# Tuning an antibody Fv against a DUF3558 protein

The target was a DUF3558 domain-containing protein from Amycolatopsis.

Target sequence (residues named without a prefix): MWRPTKSDNGCASQKHGFGSVSIYLVPEAGIDQLSPGQGSKIPTRVGSREAVEIPGDAGKQACTVAIAVTKGSRMTASTSLNKGTNEEACALSREIATAAEPELPRGN

Starting Fv (heavy chain H: and light chain L:, each numbered sequentially): VH: QVQLKQSDAELVKPGASVKISCKASGYDDPFAFDHWVKQKPEQGLDWIGYIFELLGVTKYNEKFKDKVTLTADKSSSTASMHLNSLTSEDSAVYFCKRSHHPLEYWGQGTTLTVSS VL: DILMTQSHKFMSTSVGDRVSITCKASQDIRYYLAWYQQKPGRSPKVLIYSASSRYTGVPDRFTGSGSGTDFTLTISNVQSEDLTDYFCQQYLELPHTFGVGTKLELK

This is the structural model for those sequences.
Amino acid sequence: MWRPTKSDNGCASQKHGFGSVSIYLVPEAGIDQLSPGQGSKIPTRVGSREAVEIPGDAGKQACTVAIAVTKGSRMTASTSLNKGTNEEACALSREIATAAEPELPRGN
Amino acid sequence: QVQLKQSDAELVKPGASVKISCKASGYDDPFAFDHWVKQKPEQGLDWIGYIFELLGVTKYNEKFKDKVTLTADKSSSTASMHLNSLTSEDSAVYFCKRSHHPLEYWGQGTTLTVSS
Amino acid sequence: DILMTQSHKFMSTSVGDRVSITCKASQDIRYYLAWYQQKPGRSPKVLIYSASSRYTGVPDRFTGSGSGTDFTLTISNVQSEDLTDYFCQQYLELPHTFGVGTKLELK
């Protein structure tokens, strides 16, 4: 069973034996300020928006896809798996980011 | 065990509307994606669109955006696809797929026949 | 839209053989590629995702390879139940798109 947690700026969910997934709006920092953690930032796009993908940001079986909302703000979709690969985590993070992208503000 | 059960085959007249349903059992995932896929006989698959359970956000393939409306009812674990203004081009098998990558589950398909 | 091309609509083989089915994307999709098997009258079944990761319960004789634009599904030691249809699908960008399929037939 997935156990969601909601906040003012996002949502996360965890399932024992599988991992965790989250989506958060970060109004105070853009994708240029996002730390790659243990991974490397790969430039990409989600829809028409500039984005980065960070396989392995939290170690093995992890990935973040982040969308630039403005130069100084972002949306971050992150997946961490108990078992699997960075590529599996990236696929889920990208799917979540893609679904959320139309709901994001149009910034300058 | 996760199963998706789709509504029965439909025979309808041109100009009508139809609703195809997809009931999920044994699986409740707020990060699940409910996809719909069209397949005409001896042809490839066309992705119609999805609804993202967590946000209620729908995304449509542009070629279906004026034909299809996707909905989901969390209380009954049922996703539905409404097709309007039916023509013979809409005759196909329609599949639902629920995914939380890499996990995915397919319904058995619903055959729609639009006959004048 | 990203066009997925399977250059061979039909391929002939024999039980016990090794066969390779190809798929080409019209632009770089990295590893966002899945392979599906579909038997007549049935729903598609995922065999491979992330270009090379085997879905749970899929036999070892199914191997996915490639990245970028060129992808291959290899079936070693072909079994009679493998003589059916195979589709590739990209899921990097919306709309998700499928190849038209390759039907594997008995020689």

Every structure and outcome here was computed, and none was confirmed by experiment.

## 1. Arginine at L:53

The first variant put arginine in place of L:Ser53, a CDR-L2 residue that only grazed Glu88. Predicted affinity was higher, and the variant became the incumbent.

The arginine reached Thr85 in a target loop. H:Pro102 also settled against Glu88, while H:Phe31 lost Ala12. A long, positive side chain probably suited this spot beside an acidic stretch of helix.

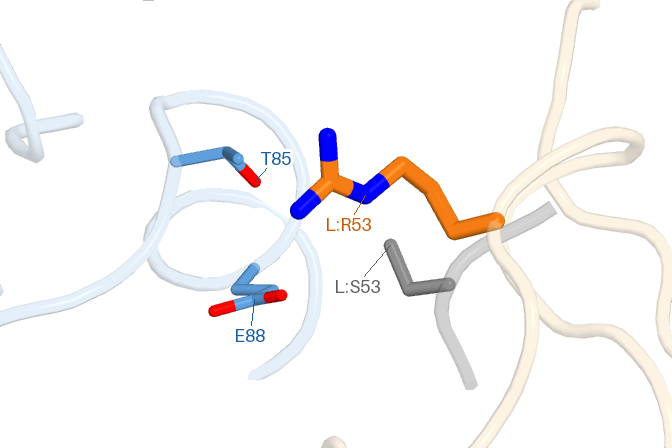
Arginine in place of L:Ser53 with Thr85 and Glu88, showing the old side chain in gray, the new in orange and target residues in blue. Here and below, any dashes link polar atoms that lie close in one sampled model; the discussion ignores those that don't recur across predictions.

## 2. Phenylalanine at L:91

In CDR-L3, phenylalanine went in place of L:Tyr91, which brushed Ala91. Predicted binding was essentially unchanged, so the incumbent stayed.

The new ring lightly touched Ala91 and Glu95, and H:His101 traded Glu88 for Glu95. The hydroxyl apparently contributed little.

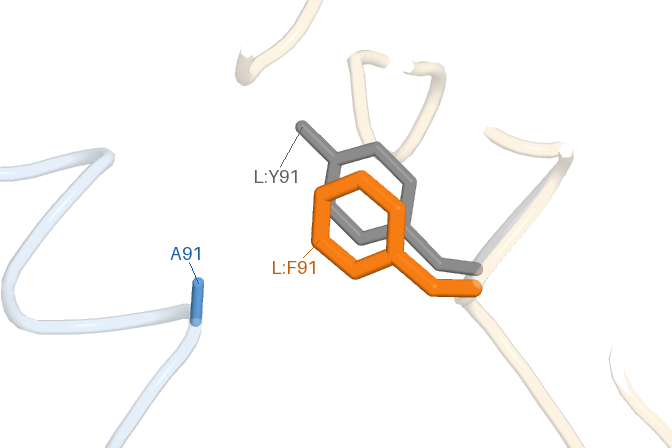
Phenylalanine in place of L:Tyr91, with Ala91.

## 3. Tyrosine at H:55, leucine at L:32

This variant combined tyrosine in place of H:Leu55 (CDR-H2) with leucine in place of L:Tyr32 (CDR-L1). H:Leu55 had no consistent contact, whereas L:Tyr32 hydrogen-bonded to Glu53 and lay against Ala91 and Arg94. The pair was a far poorer predicted binder and was dropped.

No reliable pose emerged. Losing the tyrosine's ring and hydrogen bond was a plausible cause, but neither replacement was tested alone.

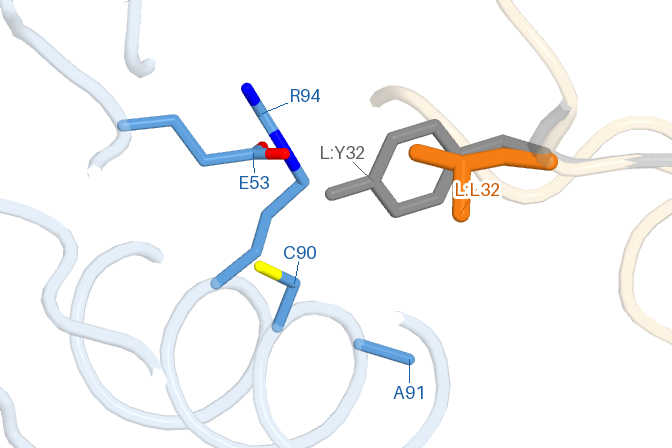
Leucine in place of L:Tyr32, laid onto the earlier design's pose, with Glu53, Cys90, Ala91 and Arg94.

## 4. Leucine at H:102

Leucine was tried in place of H:Pro102, which rested against Glu88 from CDR-H3. The variant underperformed badly in silico and was discarded.

Its placement on the target was uncertain. Proline restricts the backbone and may have held the loop in shape, or leucine may have been too bulky.

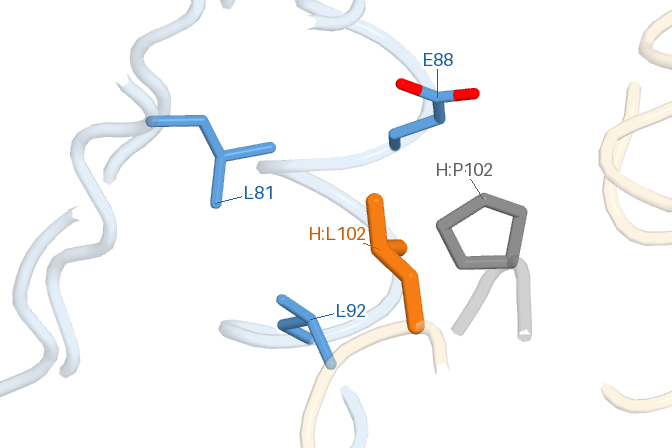
Leucine in place of H:Pro102, with Leu81, Glu88 and Leu92.

## 5. Methionine at H:55

Here methionine stood in place of H:Leu55, which had no persistent partner in the incumbent. Predicted affinity stayed about level, and leucine was retained.

Methionine reached Trp2 and Ala100, but these added contacts brought no evident gain.

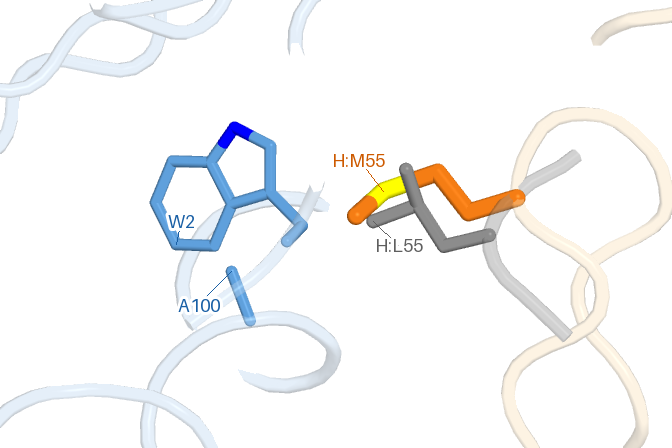
Methionine in place of H:Leu55, with Trp2 and Ala100.

## 6. Histidine at H:27, phenylalanine at L:32

Histidine in place of H:Tyr27 (CDR-H1) came with phenylalanine in place of L:Tyr32. The former tyrosine skimmed Lys15, and the latter bonded to Glu53 while contacting Ala91 and Arg94. The variant was far inferior by the score and was not kept.

It had no dependable pose. Both variants that removed the L:Tyr32 hydroxyl fared very poorly, suggesting that its hydrogen bond mattered, although each carried a second replacement.

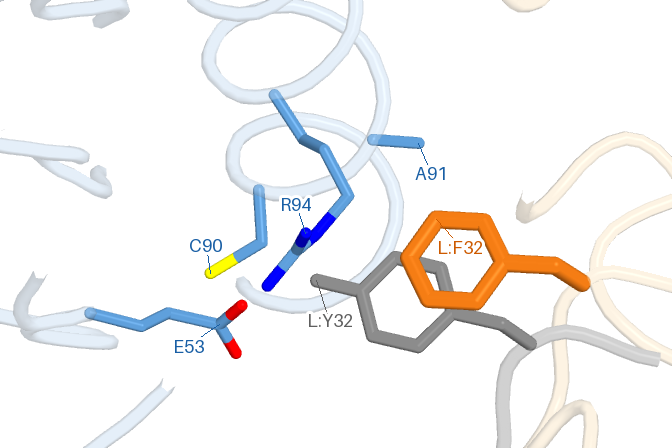
Phenylalanine in place of L:Tyr32, with Glu53, Cys90, Ala91 and Arg94.

## 7. Tyrosine at L:30

Tyrosine went in place of L:Arg30, a CDR-L1 residue that lay on Ile42 and formed a salt bridge with Glu53, despite the like charge of nearby Arg94. Predicted binding was sharply reduced, so arginine stayed.

The complex could not be modelled with confidence. A neutral ring cannot form that salt bridge, which likely helped anchor the light chain.

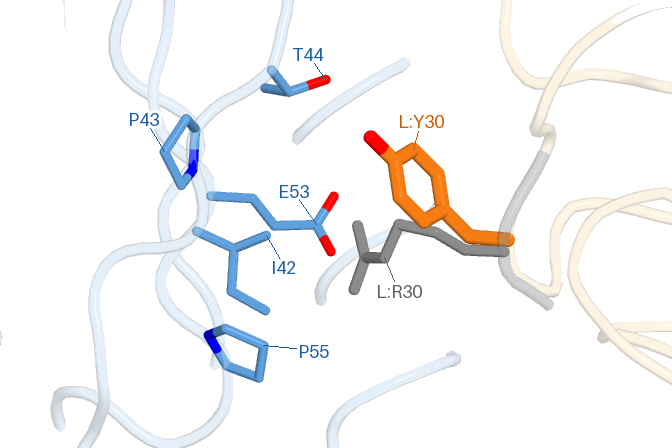
Tyrosine in place of L:Arg30, with Ile42, Pro43, Thr44, Glu53 and Pro55.

## 8. Phenylalanine at H:100

In CDR-H3, phenylalanine was put in place of H:His100, which sat against Phe18 and Leu92. This was a better predicted binder and took over as the incumbent.

The ring kept those partners and added Trp2 and Val21. Such hydrophobic surroundings probably favored a larger, nonpolar ring over histidine's polar one.

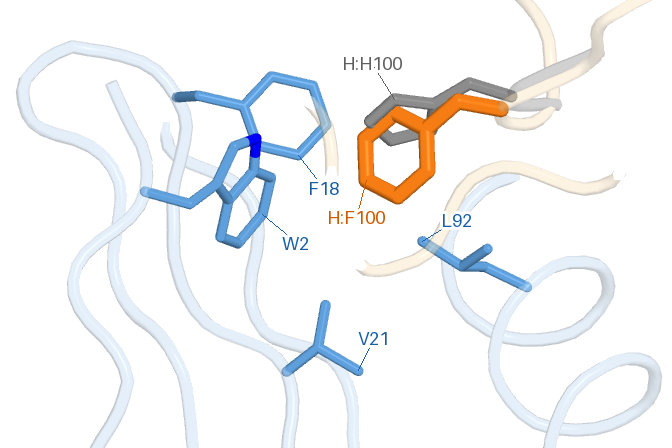
Phenylalanine in place of H:His100, with Trp2, Phe18, Val21 and Leu92.

## 9. Histidine at H:55

The next variant had histidine in place of H:Leu55, which by now contacted Ala100. Predicted affinity was lower, and the incumbent stood.

Histidine found no stable partner. Since methionine had been tolerated, the site seemed to prefer a flexible, nonpolar side chain.

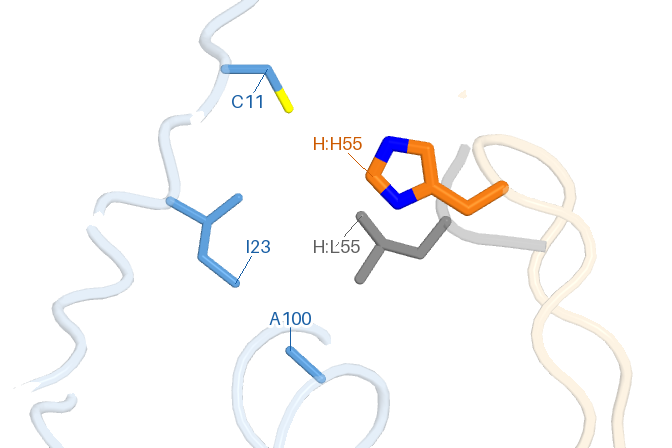
Histidine in place of H:Leu55, with Cys11, Ile23 and Ala100.

## 10. Phenylalanine at H:54

Phenylalanine was introduced in place of H:Leu54, the CDR-H2 residue lying against Cys11. The variant outperformed the incumbent in silico and succeeded it.

Cys11 remained the partner, and H:Phe33 lost Ile96, so the contacts alone did not explain the gain. A broad ring may have covered the cysteine more fully.

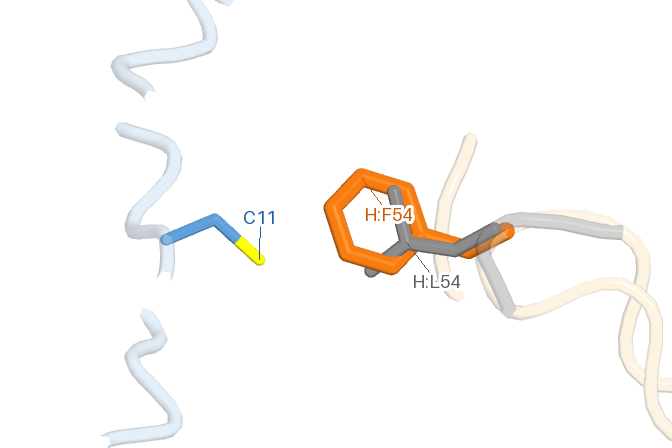
Phenylalanine in place of H:Leu54, with Cys11.

## 11. Serine at H:29, asparagine at L:49

Serine in place of H:Asp29 (CDR-H1) was paired with asparagine in place of L:Tyr49 (framework). The aspartate grazed Trp2 and Lys15, and the tyrosine touched and hydrogen-bonded to Glu88. Predicted binding was improved, and both were carried forward.

Serine only brushed Trp2, while asparagine preserved the interactions with Glu88. Elsewhere, H:His35 and H:His101 gained hydrogen bonds to Glu95, H:His101 left Glu88, and H:Phe33 regained Ile96. The smaller side chains may have let the Fv settle against the helix, but neither could be credited alone.

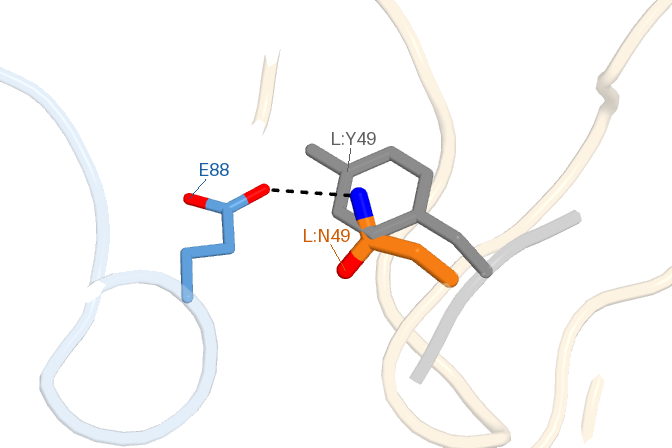
Asparagine in place of L:Tyr49, with Glu88.

## 12. Tyrosine at H:54

Tyrosine was tested in place of H:Phe54, which covered Cys11. The result was inferior by the score and was set aside.

The ring still met Cys11. Its added hydroxyl was perhaps crowded, or unwelcome in nonpolar surroundings.

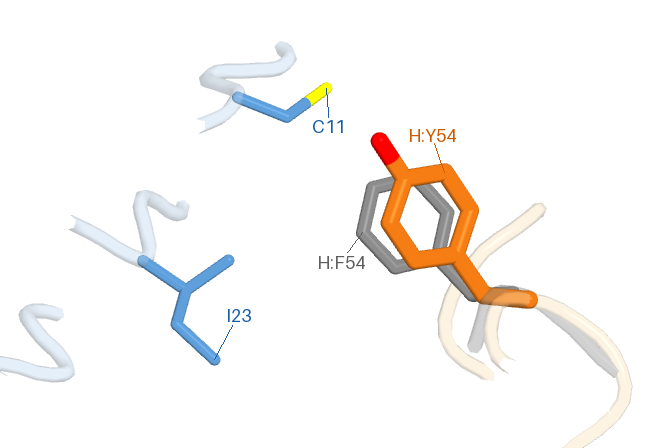
Tyrosine in place of H:Phe54, with Cys11 and Ile23.

## 13. Leucine at L:31

In CDR-L1, leucine went in place of L:Tyr31, which hydrogen-bonded to Glu53 and leaned on Glu87. The variant was a comparable predicted binder and did not displace the incumbent.

Leucine kept Glu87 but gave up the hydrogen bond. That bond seemed dispensable, possibly because L:Arg30 and L:Tyr32 also engaged Glu53.

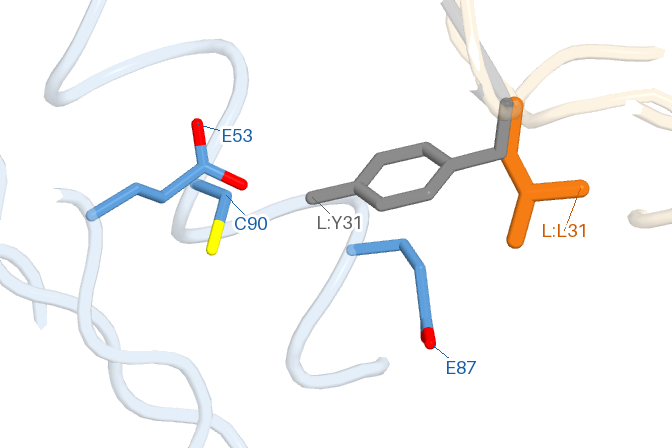
Leucine in place of L:Tyr31, with Glu53, Glu87 and Cys90.

## 14. Asparagine at H:54

This variant carried asparagine in place of H:Phe54, the ring on Cys11. Predicted affinity fell, and phenylalanine remained.

Asparagine scarcely reached Cys11, though H:Phe31 picked up that contact. With leucine and tyrosine also trailing phenylalanine, the position appeared to reward both size and a wholly nonpolar side chain.

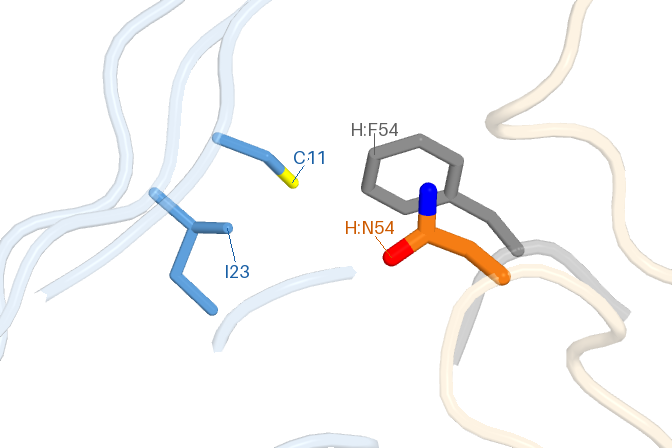
Asparagine in place of H:Phe54, with Cys11 and Ile23.

## 15. Asparagine at H:30

Asparagine was put in place of H:Pro30, which met Trp2 from CDR-H1. The two designs performed about equally in silico, and the incumbent was kept.

Asparagine lost Trp2 and only skimmed Ser13, while H:Tyr50 gained contact with Glu95. Either the shifts offset each other or the proline's contact mattered little.

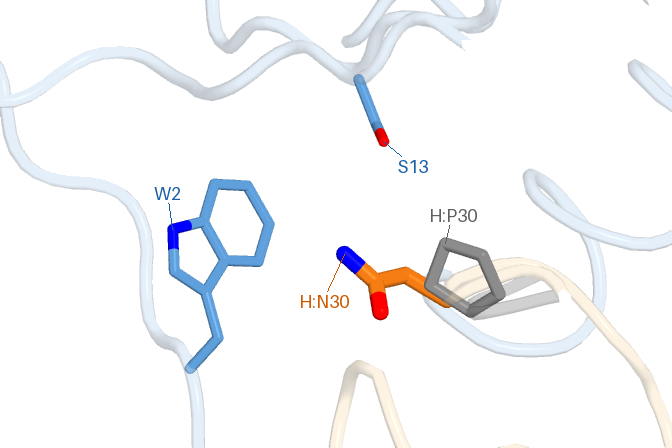
Asparagine in place of H:Pro30, with Trp2 and Ser13.

## 16. Alanine at H:29

Alanine went in place of H:Ser29, which lightly touched Trp2. Predicted binding was much the same, so serine stayed.

Alanine made the same faint contact, suggesting that the hydroxyl was unimportant.

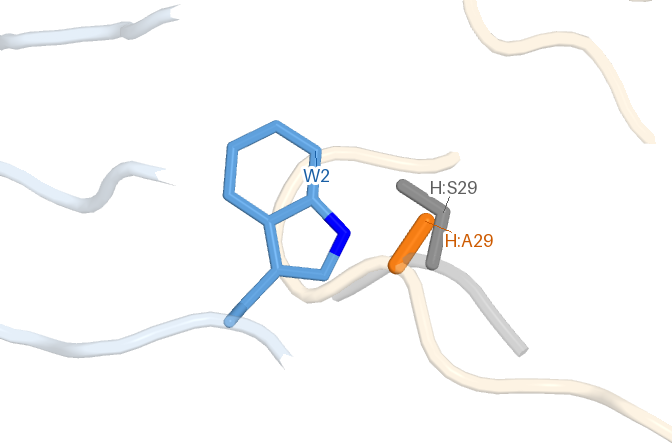
Alanine in place of H:Ser29, with Trp2.

## 17. Tyrosine at L:49, serine at L:53

Tyrosine in place of L:Asn49 and serine in place of L:Arg53 restored the starting light chain. The asparagine hydrogen-bonded to Glu88, and the arginine lay against Thr85 and by now formed a salt bridge with Glu88. This was a poorer predicted binder, and the incumbent held.

Tyrosine still bonded to Glu88, but serine had no lasting contact, and H:His35 and H:His101 lost their hydrogen bonds to Glu95. Losing these and the salt bridge probably explained the drop, though the two replacements' shares could not be separated.

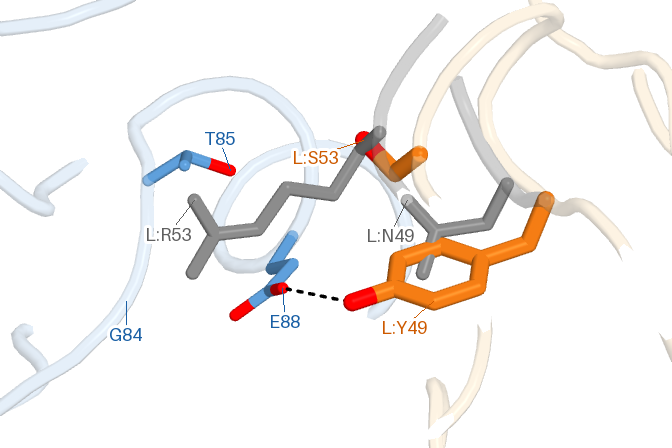
Tyrosine in place of L:Asn49 and serine in place of L:Arg53, with Gly84, Thr85 and Glu88.

## The resulting design

Variant 11 was the best overall, carrying H:Ser29, H:Phe54, H:Phe100, L:Asn49 and L:Arg53. It had a confidently modelled interface and was a far better predicted binder than the starting Fv.

Final sequences: VH: QVQLKQSDAELVKPGASVKISCKASGYDSPFAFDHWVKQKPEQGLDWIGYIFEFLGVTKYNEKFKDKVTLTADKSSSTASMHLNSLTSEDSAVYFCKRSFHPLEYWGQGTTLTVSS VL: DILMTQSHKFMSTSVGDRVSITCKASQDIRYYLAWYQQKPGRSPKVLINSASRRYTGVPDRFTGSGSGTDFTLTISNVQSEDLTDYFCQQYLELPHTFGVGTKLELK

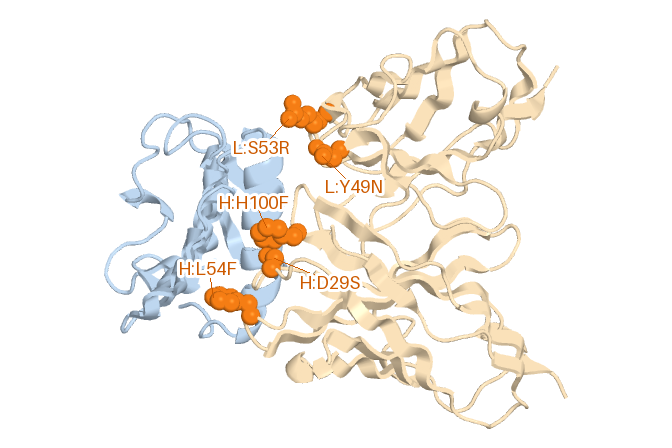
The whole final complex, with the target in pale blue, the binder in pale orange and side chains that differ from the start as orange spheres.

## What this target wants

The predictions favored nonpolar heavy-chain residues on the target's hydrophobic surface: phenylalanine at H:100 against Trp2, Phe18 and Leu92, phenylalanine at H:54 on Cys11, and leucine or methionine at H:55 near Ala100. H:Phe33 and H:Phe52 covered Ile96 and Ala99, though neither was varied.

At the target's glutamates, they favored positive charges and hydrogen-bond donors. L:Arg30 and L:Tyr32 held Glu53, L:Arg53 and L:Asn49 engaged Glu88, and H:His35 and H:His101 bonded to Glu95. Of these, only the arginines were tested by single replacements. H:29, H:30, L:31 and L:91 tolerated the single replacements tried.

The predictions argued against polar groups at H:54, histidine at H:55 or H:100, leucine in place of H:Pro102, and giving up either arginine. Less certainly, they also argued against removing the hydroxyl of L:Tyr32.